Interviewer: The target is a NUDIX hydrolase from Lactobacillaceae: MAPEIVFGKKDPAIQYKKRIGAYIVIPDVSEENILVVSPPNKTFLLPGGGIEAGEDDIATISRELIEEVGGTITINCYLGAASEYFYSTFRHSGYYHPAHFYSGKNFVKIQEPLEGDFNRISWMPVKEAQQKLKRPTHRWAVKQWLQRPRNTFKDTF

The starting minibinder is: VPEEEKNMDDEDFRDAVKSLRRQGFTAEDVLRGGPDLPITGLSDEEAALLRAYLRAFRYHLKARQ

The two are predicted to dock like this:
């Protein structure tokens, strides 16, 4: 069993609330840019979110894409799992946030995102996303996507 | 006084937005609503903090219209 990839430091004096999530790296056709979501404070996040009752990871991602982006995707592969311990001064609570990460392909926008009042979406250069994504687990997932083998020499005609 | 203390964590905001939208609230509804706005899953204190967060970044919300 592989060790858990963990960011942040667990403080033994804090009771942590567990929040499990599923997220997706969606490159454009060029693979030079990825899709990101930006809440009003202009931080940047991968599309996705918390798993809800009765959902697996894929159902979560599909629902979140409609809500946040207004689109559909084909899952390409699983990138792995990483977790974060963090403290929210806003809610006065610690969080343990294990997350599962996927890559996608064939993104299709089919409607306006349901959450367009609250969030913006944009295509961000991958190198920029590695610096600007708010969560260390999200930055880790982009790195995993970048390090995946590509089938470049087998595409000879 | 650091403004960072008024920032909602992005994962908390993401969850709250989904709850609000599913209950039929827009961002404007939340900004205009008072303590009696029925937001399932949030306490009165949490709703007040969410309103403060949205108010602090109101320009960003309006700019997307």
């Amino acid at each position: 069993m592989a060790p858990e990839i963990v960011f942040g430091k667990k403080d033994p004096a804090i009771q942590y609330k567990k929040r499990i999530g599923a997220y997706i790296v969606i490159p454009d056709v060029s693979e030079e840019n990825i899709l990101v979501v930006s809440p009003p404070n202009k931080t940047f996040l991968l599309p996705g979110g918390g798993i809800e009752a009765g959902e697996d990871d894929i159902a979560t991602i599909s629902r979140e894409l409609i809500e946040e982006v207004g689109g559909t995707i084909t899952i390409n592969c699983y990138l792995g799992a990483a977790s974060e311990y963090f403290y929210s001064t806003f809610r006065h609570s610690g969080y343990y946030h294990p997350a599962h990460f996927y890559s996608g392909k064939n993104f299709v926008k089919i409607q306006e995102p349901l959450e367009g009042d609250f969030n913006r979406i944009s295509w961000m250069p991958v190198k920029e996303a590695q610096q600007k994504l708010k969560r260390p687990t999200h930055r880790w997932a982009v790195k995993q996507w970048l390090q995946r083998p590509r089938n470049t020499f087998k595409d000879t005609f | 006084v650091p403004e960072e203390e008024k920032n909602m964590d992005d994962e908390d905001f993401r969850d709250a937005v989904k709850s609000l939208r599913r209950q039929g609230f827009t961002a404007e509804d939340v900004l205009r609503g008072g303590p009696d706005l029925p937001i399932t899953g949030l306490s009165d204190e949490e709703a007040a903090l969410l309103r403060a967060y949205l108010r602090a970044f109101r320009y960003h919300l309006k700019a997307r219209q």

All structures and binding changes here are computed predictions, not measurements.

Is the binder mutation A52R favourable or unfavourable for binding?

Designer: Strongly favourable in the prediction, so this design becomes the reference, the best so far. Alanine in helix 4 makes no lasting contact, whereas arginine lies against target F90 and hydrogen-bonds to its backbone. Its reach and polar tip probably explain the gain, though the pose also shifts.

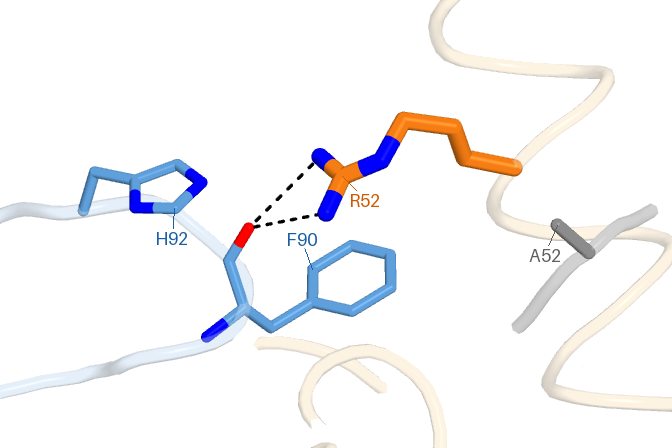
A52R by target F90 and H92, with the old binder laid onto the new pose, the old side chain gray, the new orange and target residues blue. Only one of the repeated predictions is pictured each time, with dashes for its possible hydrogen bonds; some don't hold up in repeat predictions, and the text doesn't count them.

Interviewer: Is E5L likely to harm binding?

Designer: Yes, it is predicted to, so E5 stays. This helix 1 glutamate only grazes target F90, and leucine finds no stable partner. The direct contacts do little to explain the loss.

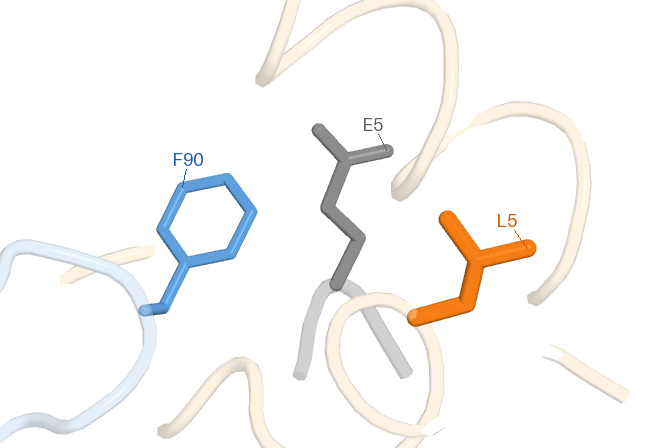
E5L beside target F90.

Interviewer: Would V17I compromise the binder's hold on the target?

Designer: Unlikely; the modelled hold tightens, and V17I joins the reference. Both side chains sit in helix 2 against target E115 and F118. Isoleucine's extra carbon may fill that space more snugly.

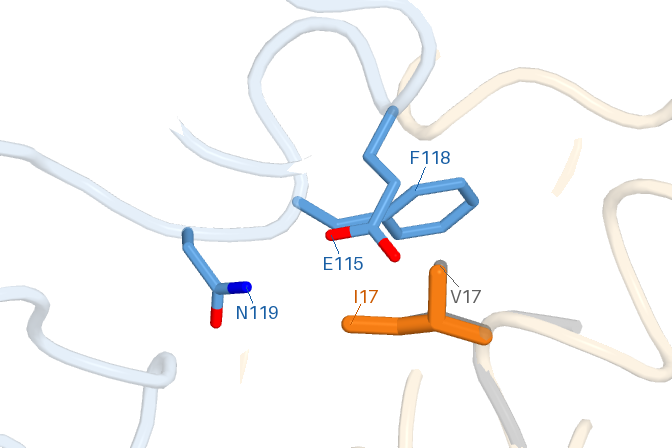
V17I with target E115, F118 and N119.

Interviewer: Should the M8I variant bind worse than the reference?

Designer: Yes, it is expected to bind worse, and M8 stays. Either residue in this loop touches target F90, but a backbone hydrogen bond to target N41 disappears. Branched isoleucine may alter how the loop settles in this particular design.

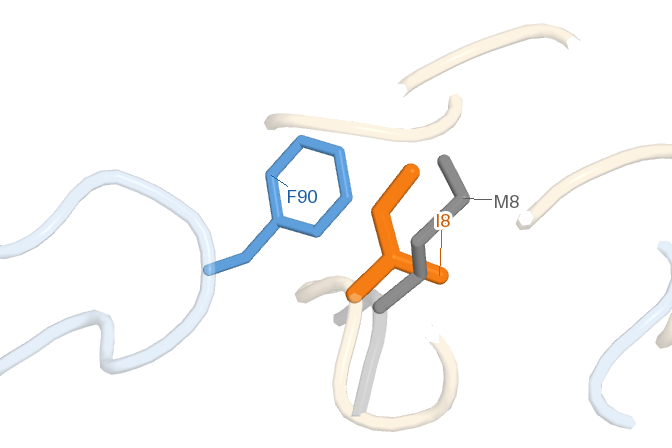
M8I beside target F90.

Interviewer: Is A27F favourable or unfavourable?

Designer: Very unfavourable by prediction, so it is dropped. Alanine in helix 3 nestles against target D117 and F118. With phenylalanine the binder cannot be placed reliably, which suggests there is no room for a ring.

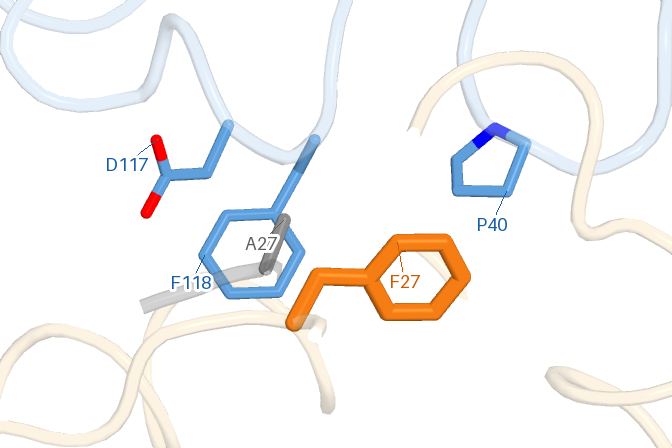
A27F with target P40, D117 and F118.

Interviewer: Is Y53A likely to be harmful?

Designer: Yes, the computed loss is large, and Y53 stays. This helix 4 tyrosine rests on target F90 and hydrogen-bonds to target R91. Alanine keeps only the first contact, so the missing ring and hydroxyl probably matter.

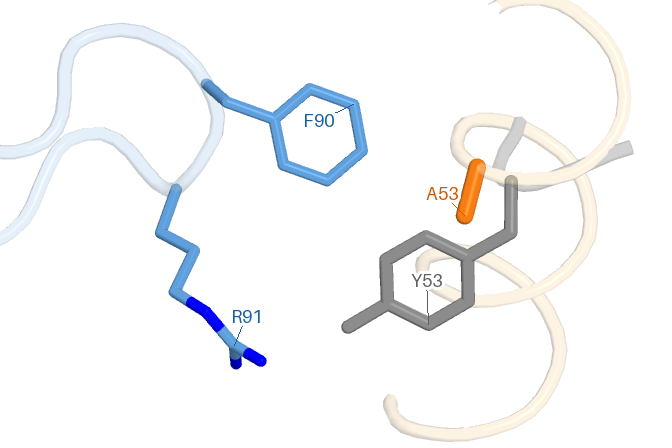
Y53A with target F90 and R91.

Interviewer: Would D12L compromise the hold?

Designer: Yes, severely in the model, so D12 remains. From helix 2, aspartate hydrogen-bonds to target S88, touches target F90 and forms a salt bridge with target R91. Leucine yields no dependable pose, plausibly because it can make neither polar link.

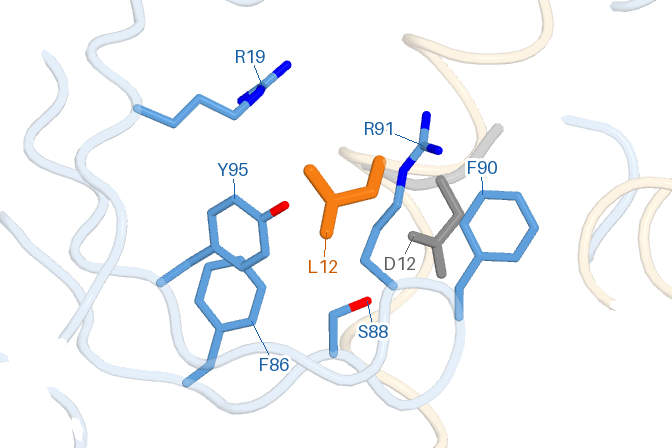
D12L among target residues including S88, F90 and R91.

Interviewer: In deciding what to keep, should we expect M8I, E11I and Y53Q together to bind worse than the reference?

Designer: Yes, they are predicted to bind far worse, and none carries forward. Position 8 keeps its contacts. In helix 2, position 11 trades a salt bridge to target R19 and a hydrogen bond to target Y23 for packing against the target's R19, F86, Y95 and H97. Glutamine 53 leaves target F90 and R91, and the pose moves. That loss echoes Y53A, but this round cannot single out a cause.

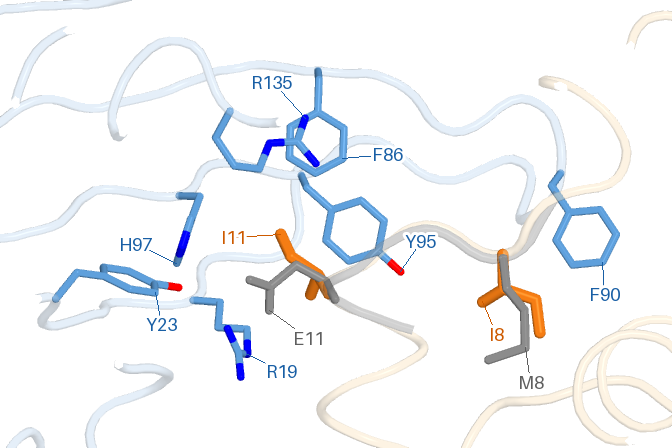
E11I and M8I with target residues including R19, Y23, F86 and F90.

Interviewer: Is the combination of D10W, E11I and L61Y favourable or unfavourable?

Designer: Strongly unfavourable as computed, so the reference stands. Tryptophan 10 in helix 2 spreads across the target's L45, F86, H97 and R135 but gives up the salt bridge to that arginine. Isoleucine 11 again loses its polar links, while position 61 in helix 4 still meets target P40. Removing two neighbouring acids that face arginines may cost more than the added packing repays.

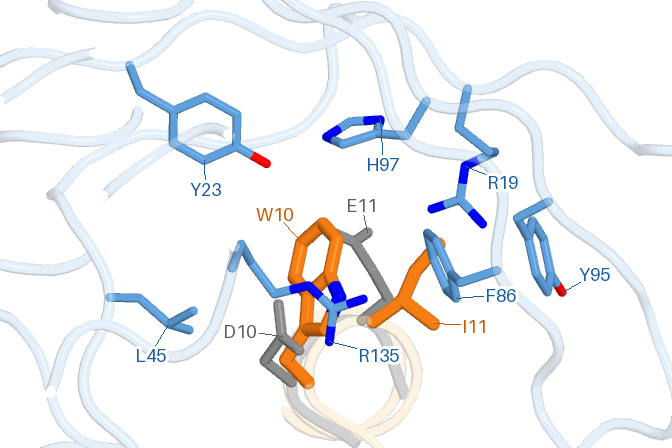
D10W and E11I with target residues including R19, L45, F86 and R135.

Interviewer: Is F25L likely to harm binding?

Designer: Yes, the predicted harm is large, and F25 stays. Both residues in this loop merely brush target F118, so direct contacts don't explain it. The pose shifts, hinting that phenylalanine may support the binder's own shape.

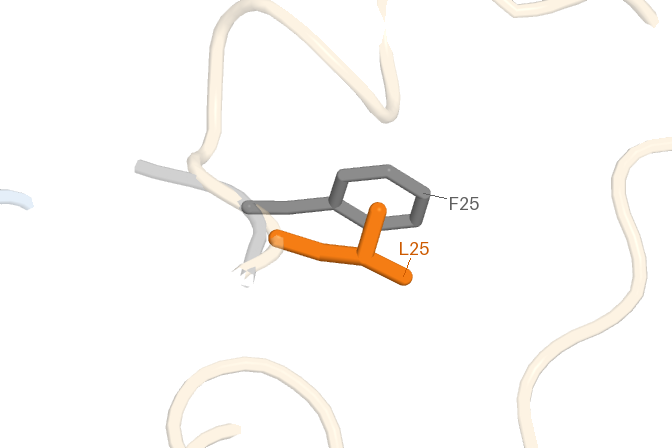
F25L, with no target residue close enough to draw.

Interviewer: Would R21L compromise the hold?

Designer: Yes, the modelled hold weakens greatly, so R21 is retained. This helix 2 arginine lies along target L114 and E115 and hydrogen-bonds to the backbone of the former. The variant has no trustworthy placement, perhaps because leucine is shorter and its side chain cannot donate that bond.

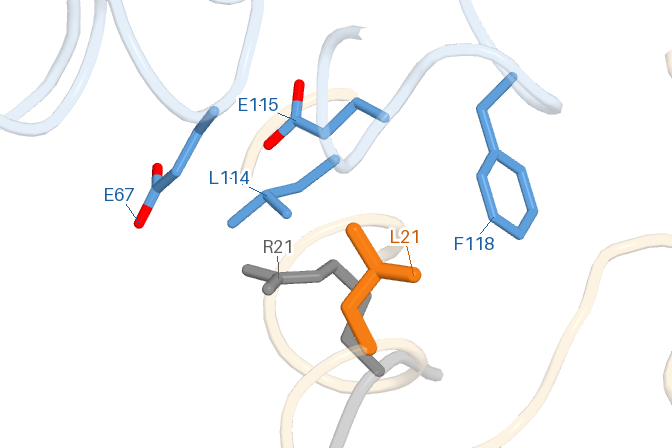
R21L with target E67, L114, E115 and F118.

Interviewer: Should a variant with E11I, L20A and F57L bind worse than the reference?

Designer: No, it is predicted to bind better, and all three mutations enter the reference. Isoleucine 11 rests against target R19 and F86 without glutamate's polar links. Alanine 20 in helix 2 largely withdraws from target F118, while leucine 57 in helix 4 keeps that contact and leaves target P40. Smaller side chains may ease crowding around the target's ring, but no single mutation can take the credit.

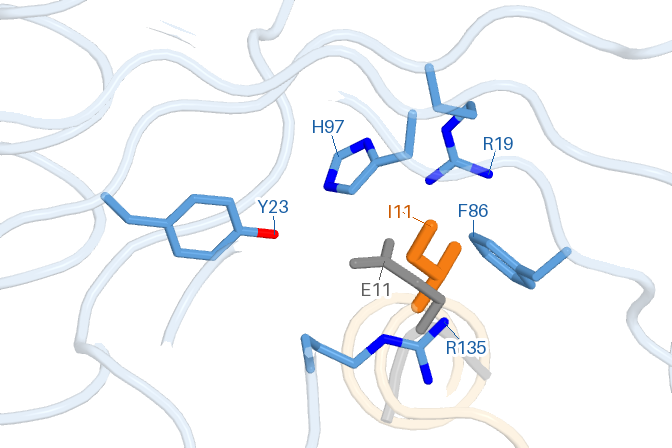
E11I with target residues including R19, Y23 and F86.

Interviewer: Are V30Y, L61Y and R64Y together favourable or unfavourable?

Designer: Very unfavourable in the prediction, so they are set aside. Position 30 in helix 3 still meets target F118, but tyrosine 61 loses that contact and only skims target P40 and D117. Tyrosine 64 in helix 4 keeps arginine's packing and removes a positive charge near target R120, yet loses a hydrogen bond to the backbone of target F118. Three rings may be too bulky for this patch.

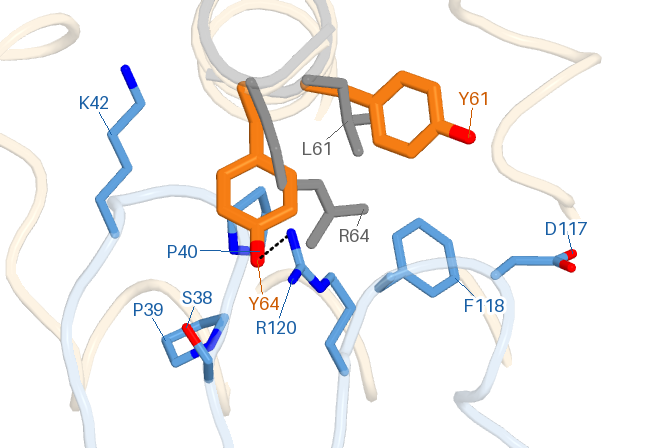
R64Y and L61Y with target residues including P40, K42, F118 and R120.

Interviewer: Is M8I likely to be harmful in the current reference?

Designer: No, it is computed to be about neutral, and M8 stays. Both residues touch target F90. This reference already lacks the backbone hydrogen bond to target N41, which may be why the same mutation now costs so little.

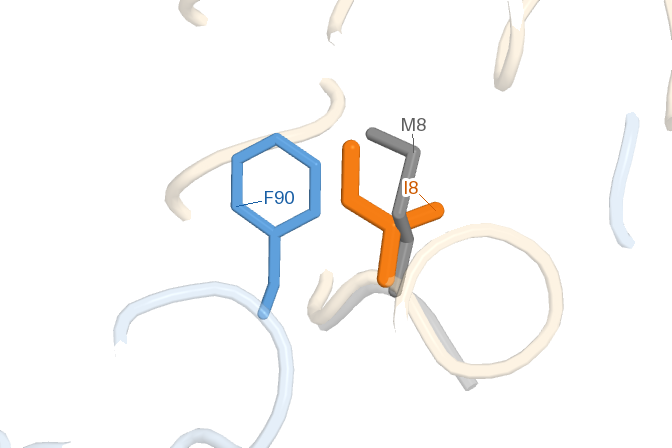
M8I next to target F90.

Interviewer: Would I11R, D12Q and K18E together compromise the hold?

Designer: Yes, the expected hold is far weaker, and the reference is unchanged. Arginine 11 hydrogen-bonds to target H97 but brings its positive charge near target R135. Glutamine 12 preserves the bond to target S88. Further along helix 2, K18E erases salt bridges to the target's E64, E67 and E115. Charge repulsion is a plausible cause, though this round doesn't separate the mutations.

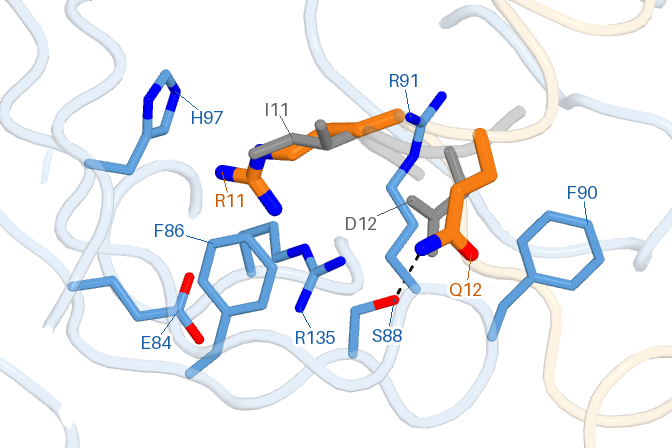
I11R and D12Q with target residues including S88, H97 and R135.

Interviewer: Should the A20Y variant bind worse than the reference?

Designer: Yes, far worse by prediction, so A20 stays. Tyrosine presses against target F118, which alanine hardly reaches, so lost contact isn't the explanation. Leucine was accommodated here earlier, but a bulkier, rigid ring may crowd its neighbours.

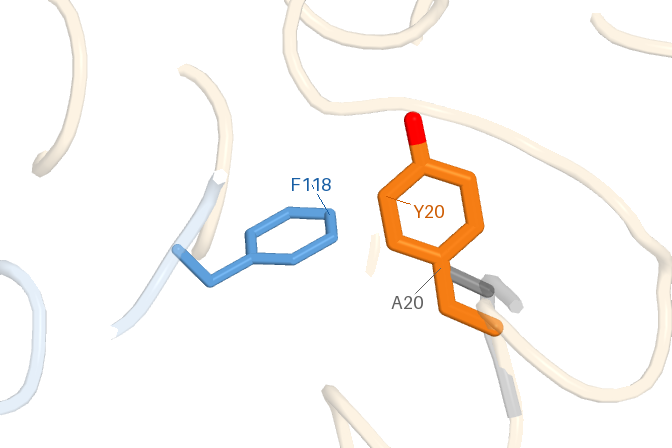
A20Y beside target F118.

Interviewer: Which design is best overall?

Designer: The one carrying A52R, V17I, E11I, L20A and F57L. Its interface is modelled with confidence, and it is predicted to bind far better than the start.

Its sequence is: VPEEEKNMDDIDFRDAIKSARRQGFTAEDVLRGGPDLPITGLSDEEAALLRRYLRALRYHLKARQ

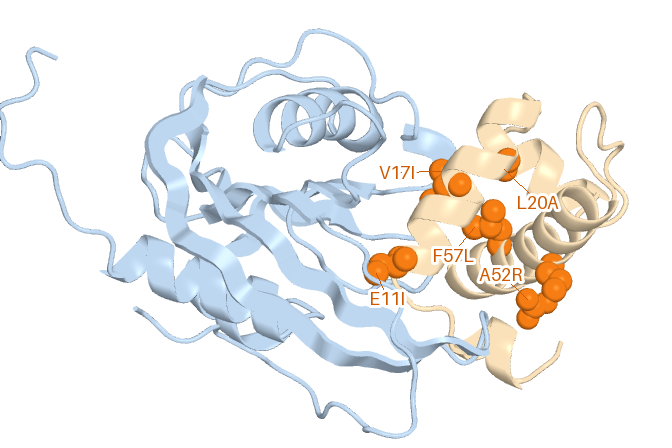
The whole final complex, with the target pale blue, the binder pale orange and side chains that differ from the start as orange spheres.

Interviewer: What does this target want from a binder?

Designer: Around target F90 and R91, the predictions favour side chains that both pack and hydrogen-bond, namely the binder's D12, R52 and Y53. Around target F118 they favour nonpolar residues of modest size: the binder's I17, A27, V30, L57 and L61, with a small A20 nearby.

They also favour matched charges along helix 2. Binder R14 and K18 face the target's acidic E64, E67, E68 and E115, while binder D10 and D15 pair with target R135 and R19. Binder R21 and R64 reach the target's backbone, and position 11 can be nonpolar in the right company.

The predictions argue against large rings at binder positions 20 and 27, against stripping the polar groups from 12, 21 or 53, and against leucine at 5 or 25, little as those two positions touch the target. On the less direct evidence of combined mutations, they also disfavour a negative charge at 18, a positive one at 11, and tyrosines together at 30, 61 and 64.